Design review of a minibinder against phosphopantetheine adenylyltransferase

The target is phosphopantetheine adenylyltransferase from Actinomycetes: MREQATLAVCAGSFDPVTPGHLDVIIRAAGLFDRVIALVAVNPAKEGRHPIPRRVAMLREELSHPRVTVDSWDGLLVDYCRKVGADVLVRGVRTHADVAQELSMAEMNLAVAGVRTVFLPTSPGLGHVSSTLVTELGDSDGGAAAPA

The starting binder is: SNEEDKAELRKFKKRAKGMSKKEQQGYYKIYMFEVNQIGNLIREKKARIKELEEAGDPALEEELERARADLKKKQHAHEMYKQKAKILKKLLNQ

Backbone model:
Amino acid sequence: MREQATLAVCAGSFDPVTPGHLDVIIRAAGLFDRVIALVAVNPAKEGRHPIPRRVAMLREELSHPRVTVDSWDGLLVDYCRKVGADVLVRGVRTHADVAQELSMAEMNLAVAGVRTVFLPTSPGLGHVSSTLVTELGDSDGGAAAPA
Amino acid sequence: SNEEDKAELRKFKKRAKGMSKKEQQGYYKIYMFEVNQIGNLIREKKARIKELEEAGDPALEEELERARADLKKKQHAHEMYKQKAKILKKLLNQ
């Protein structure tokens, strides 16, 4: 009984987007019928790039028929309820990431019935951070500086 | 933006009153989790600001000003999440 189209949300700051972020989004597009790559605004973080710029960078890097790009300023659970998302997809790099993400996944499930799927970052991409990408140059693409 | 903050909290309070007890409890937990995470970030930023102030290096003056601005954003977000948690706690205690 899996004939119903599924919608997954891959949320992150994407400031800027990295190869690891793109890998998670593309893998999610292989698992679910529709994927939203969501630029999630974190009010507690100073952003490097304006939200429209982050969205534009994602759209430049993502040309996939199952993937759309959006932005959201609020709780992720509220976005998932708004769009009717079945699944949140989270990329994880460390064991500490998983512990914190599990607590949030339990709360999101309880509040909105949204299930969370964790995807480990691909080998070799877990070391590339948004900070590292920025420091290697003024490349706006973020994915232009392979190791 | 004190008026924007008050308007946001009024809108949130109206929404929270419409929630079930289960929903109120779930959102309370989410907001308290975020309060704790932001609190950790505030502590880290305050420590960095103290380091920059004690160094007294004119070459770091721009970084110090950016850190101070960033701290203010974190403190504002922290206060807003605390207020939303308080609204939910009051409703849960009725």

All structures and outcomes here come from computation, and none from measurement.

In the first trial, predicted binding to the target under K74V is severely impaired. The binder's K74, on helix 3, rests against target A44 and hydrogen-bonds to its backbone. With valine, no reliable bound arrangement emerges. A short, nonpolar side chain cannot supply that hydrogen bond and probably fails to reach this target loop.

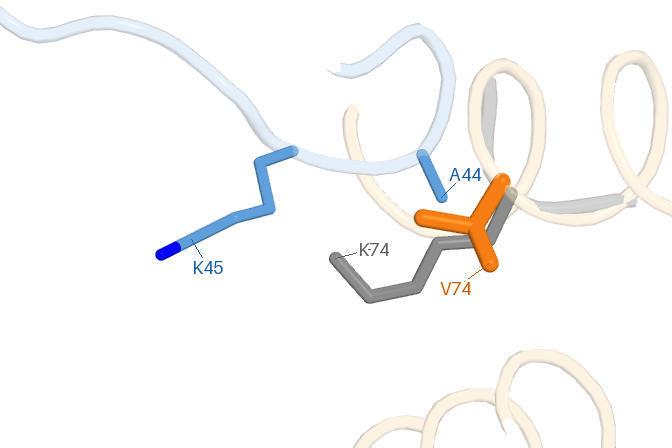
K74V laid onto the earlier design's pose near target A44 and K45, with the old side chain gray, the new one orange and target residues blue. Only one of the repeated predictions is pictured each time, with dashes for its possible hydrogen bonds; the discussion ignores those that don't recur across predictions.

Consider E34A, which is predicted to worsen binding greatly. The binder's E34, on helix 2, only grazes target M104, yet the alanine variant cannot be placed on the target with confidence. So faint a contact does not explain the loss, though side-chain length may matter here.

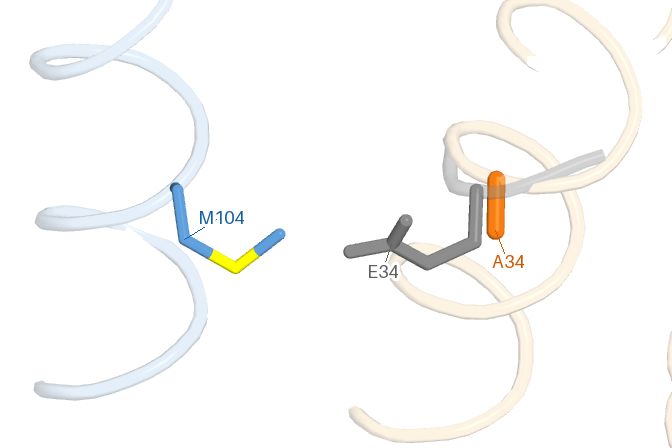
E34A laid onto the earlier design's pose, beside target M104.

The binder is next modified through Y81E, and its computed affinity falls steeply. Y81, on binder helix 3, lies against target P43, while the glutamate variant has no dependable pose. Aromatic rings pair well with proline, and a charged carboxylate is probably a poor substitute.

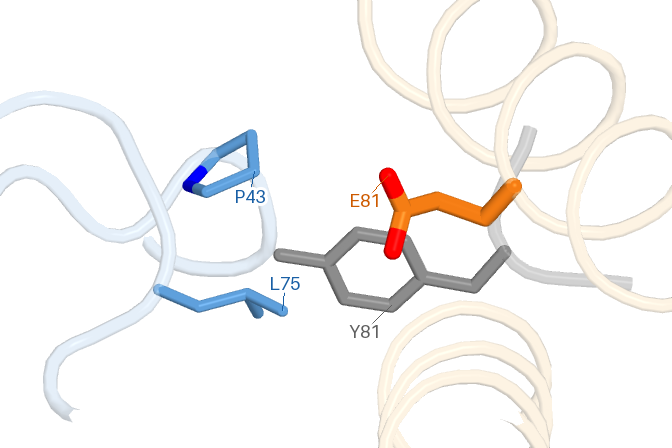
Y81E with target P43 and L75.

In silico, E23W should lower affinity sharply. E23, on binder helix 2, forms a salt bridge with target R81. Tryptophan removes the negative charge and adds bulk, and either could explain why no convincing complex results.

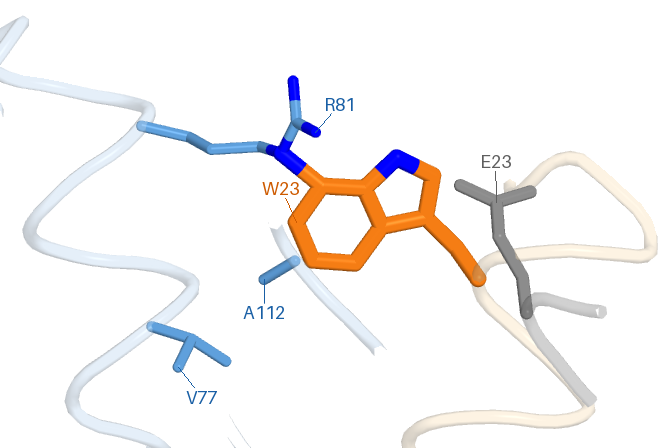
E23W with target V77, R81 and A112.

The binder with A77F roughly matches the best design so far in predicted binding. On binder helix 3, A77 touches target P43 and A44, whereas phenylalanine meets only P43. Elsewhere, binder L41 reaches target A44 and binder K45 gains a salt bridge with target E46, but binder D70 loses its hydrogen bond to the E46 backbone. These changes may cancel out, and the starting design stays in place.

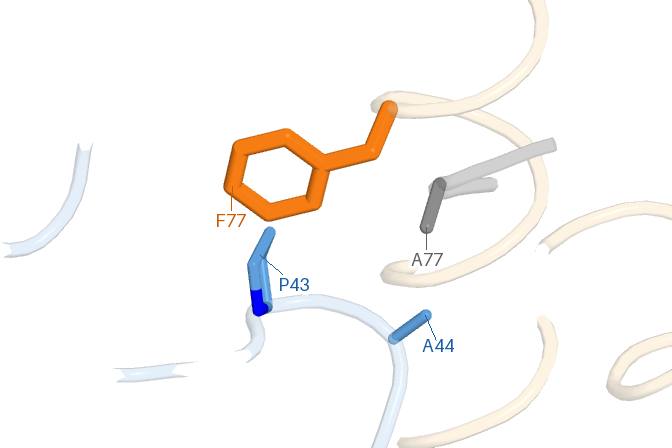
A77F with target P43 and A44.

Given K29N, the variant is expected to surpass the best design so far in binding the target. Lysine and asparagine alike, at this position on binder helix 2, merely brush target M107, so the contacts do not account for the gain. The swap is carried forward.

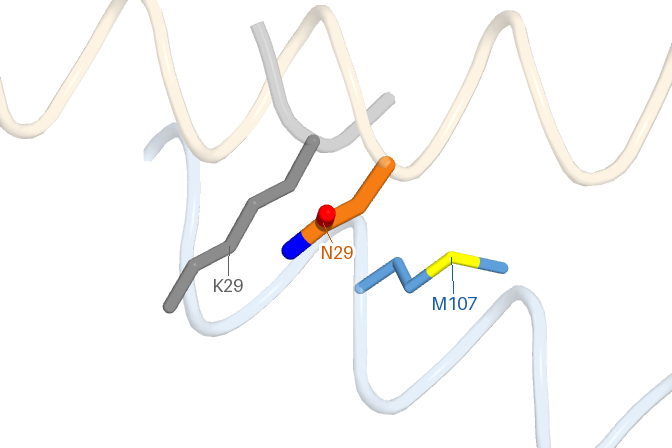
K29N beside target M107.

Modelled binding under E34W is improved. Where the binder's glutamate hardly reached target M104, tryptophan presses against both M104 and P43, and its broad ring plausibly spans the nonpolar surface between the target's helix and loop. Binder I38 shifts from target A44 to P43, and binder L41 takes up A44. Target E46 gains a salt bridge with binder K45, while losing one with binder K73 and its backbone hydrogen bond with binder D70. The swap is kept.

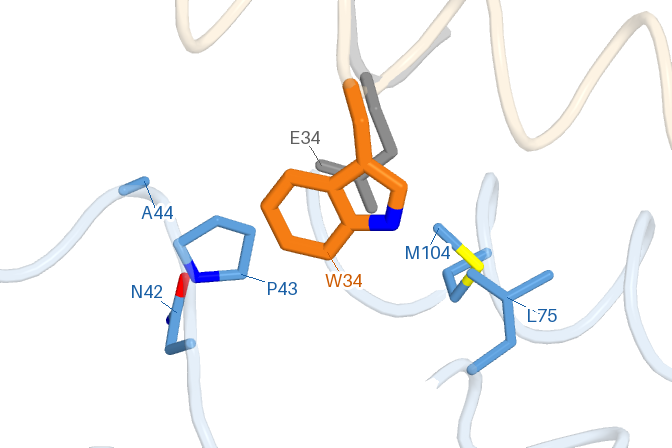
E34W with target N42, P43, A44, L75 and M104.

Consider Q37K, which is predicted to improve binding. Q37, on binder helix 2, by now makes only glancing contact with target Q100. Lysine hydrogen-bonds to that residue and also lies along target A44. Its longer chain likely helps by offering nonpolar surface as well as a polar tip. This swap joins K29N and E34W.

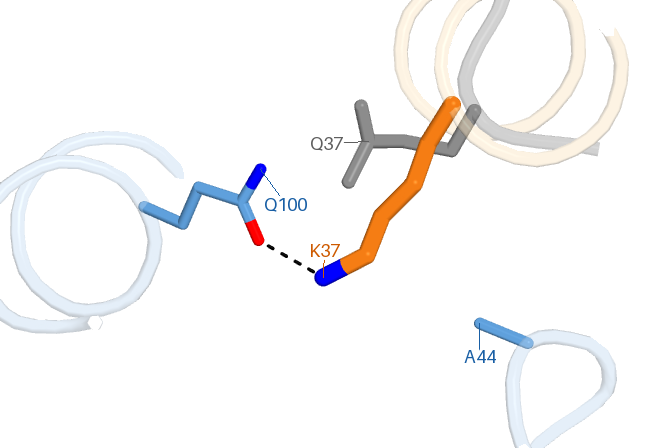
Q37K with target A44 and Q100.

Through W34V, the binder's computed affinity drops a long way. The ring that covered target P43 and M104 is gone, and the variant has no reliable pose. Since alanine also fares badly here, hydrophobicity alone seems insufficient. Reach appears to matter, with glutamate supplying some and tryptophan adding a wide packing face. The binder keeps W34.

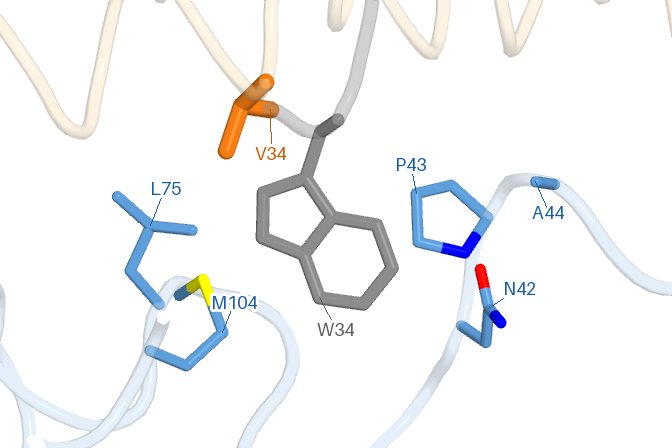
W34V with target N42, P43, A44, L75 and M104.

In silico, R68K should leave affinity about where it is. Neither arginine nor lysine at this position on binder helix 3 makes lasting contact with the target, and the charge is conserved, which fits a neutral result. The binder retains R68.

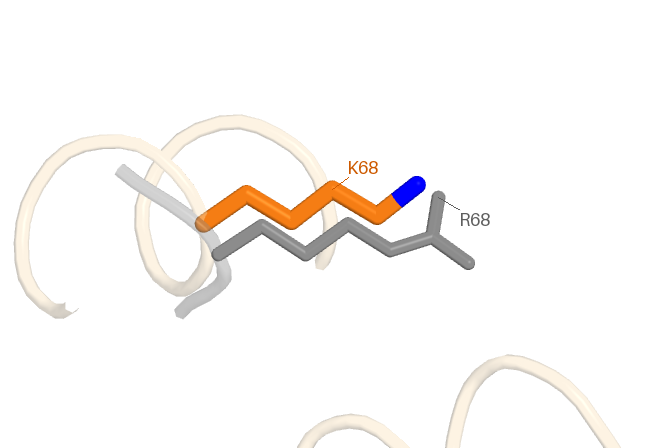
R68K, with no target residue near enough to draw.

The binder with I38Y underperforms the best design so far in predicted binding. Either side chain, on binder helix 2, sits against target P43. With tyrosine, binder L41 also meets P43 and binder K74 hydrogen-bonds to its backbone, but K74 comes away from target A44 and binder Y81 leaves P43. The larger ring may disturb how its neighbours fit around the loop, and the swap is dropped.

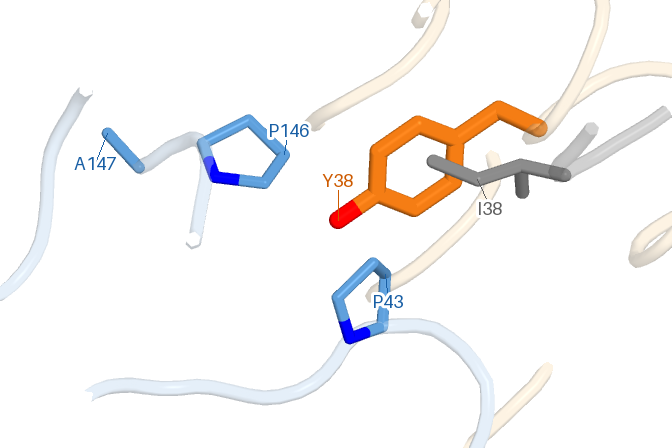
I38Y with target P43, P146 and A147.

Given F33L, the variant is expected to fall short of the best design so far. F33, on binder helix 2, covers target Q100, M104 and M107. Leucine keeps the methionines but loses Q100, while binder N29 settles against target M107. The wider aromatic face probably suits this methionine-rich surface better, and F33 stays.

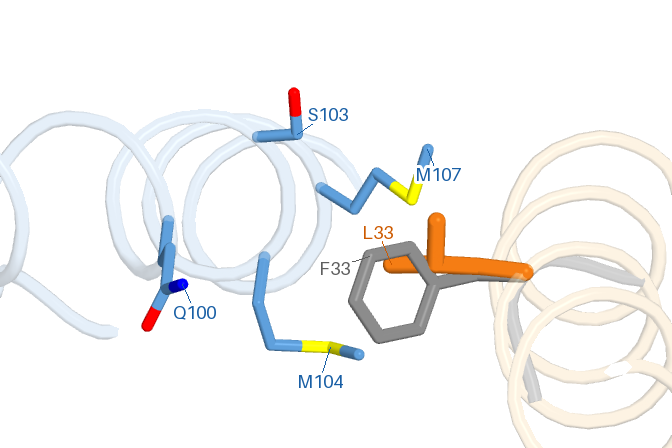
F33L with target Q100, S103, M104 and M107.

Predicted binding under A77Y is strengthened. The binder's A77 at this stage only skims target P43. Tyrosine lies against target P43 and D73 and hydrogen-bonds to D73. Phenylalanine brought no gain here, which points to the hydroxyl, although that trial predates the swaps now carried and so does not isolate it. The swap is carried forward.

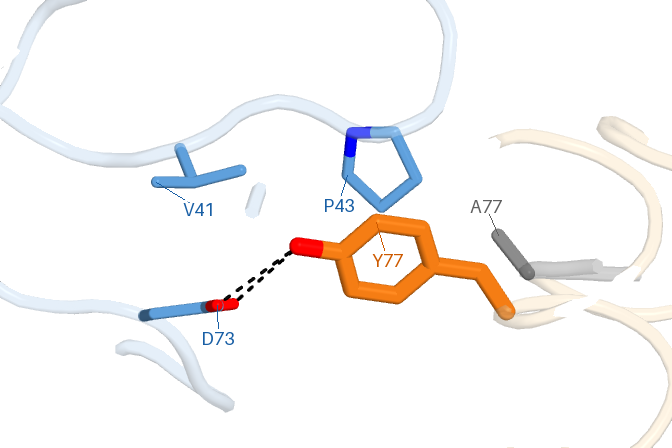
A77Y with target V41, P43 and D73.

Consider K22D, which leaves predicted binding essentially alone. K22, on binder helix 2, has marginal contact with target A110, and aspartate has no persistent contact at all. The position seems too peripheral for a charge reversal to matter, and the swap is not adopted.

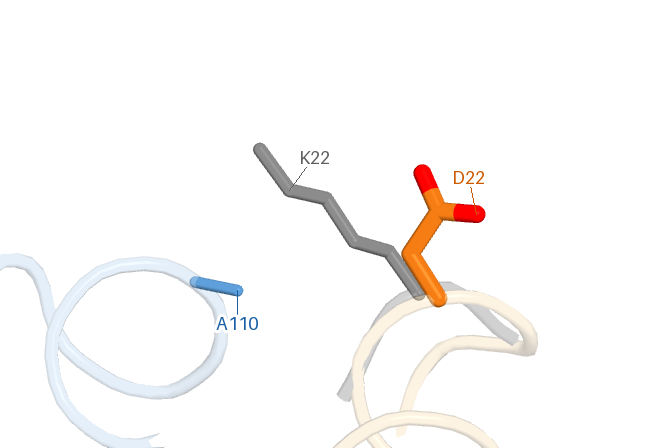
K22D beside target A110.

Modified through Y27I, the binder shows a large fall in computed affinity. Y27, on binder helix 2, nestles among target L75, V77, D78 and V111 and hydrogen-bonds to target D78 and R81. Isoleucine only grazes L75, V77 and V111. Binder I30 and F33 also lose target M104, and binder R15 moves away from the like-charged target R81. Meanwhile binder F12 meets target D78, and binder E8 touches target W72 while approaching the like-charged D78. This suggests that the binder shifts once the anchoring ring and hydroxyl are gone. Y27 is retained.

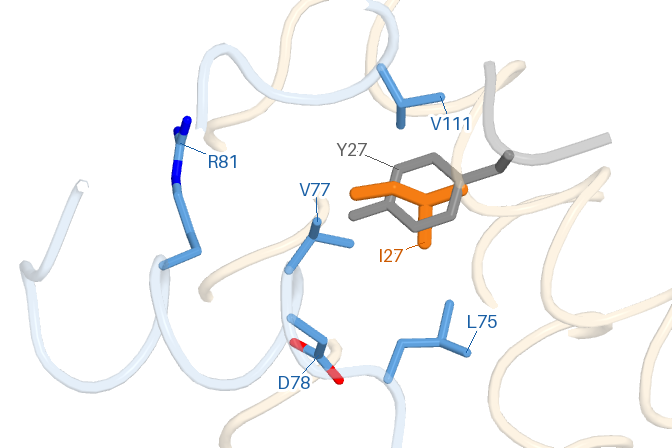
Y27I with target L75, V77, D78, R81 and V111.

The best design overall carries K29N, E34W, Q37K and A77Y. It ranks far above the start in predicted binding, and its interface is modelled with confidence. Its sequence is: SNEEDKAELRKFKKRAKGMSKKEQQGYYNIYMFWVNKIGNLIREKKARIKELEEAGDPALEEELERARADLKKKQHYHEMYKQKAKILKKLLNQ

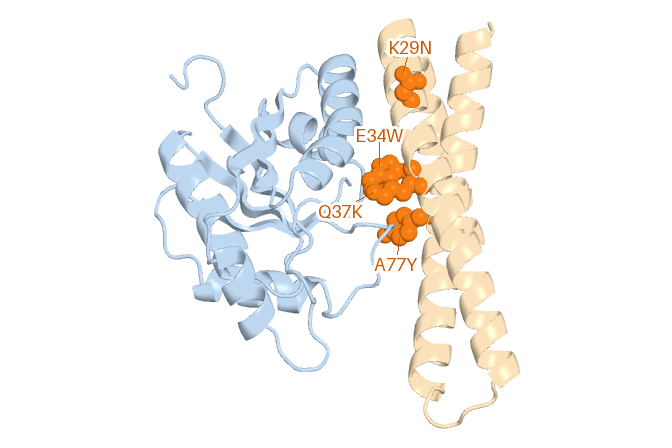
The whole final complex, with the target pale blue, the binder pale orange and the side chains that differ from the start as orange spheres.

The predictions favor a binder whose helix 2 lays large side chains across the target's nonpolar surface. Binder position 27 wants tyrosine, which packs among target L75, V77 and V111 while hydrogen-bonding to D78 and R81. Binder positions 33 and 34 favor broad aromatics, phenylalanine over target M104 and M107 and tryptophan between target M104 and P43. Binder I30 and Y31 extend this patch, though neither is varied in these trials. At its edge, binder position 23 favors an acid facing target R81, alongside the untested salt bridge from binder R15 to target D78.

Around the target loop at P43 and A44, the predictions favor lysines at binder positions 37 and 74, isoleucine at 38, and tyrosines at 77 and 81, with Y77 reaching target D73. Asparagine is preferred to lysine at binder position 29 for reasons the contacts leave open, while positions 22 and 68 tolerate the swaps tried. The choices to avoid in the binder are small side chains at 34, aliphatic replacements for the rings at 27 and 33, a short nonpolar residue at 74, an acid at 81, and bulky aromatics at 23 or 38.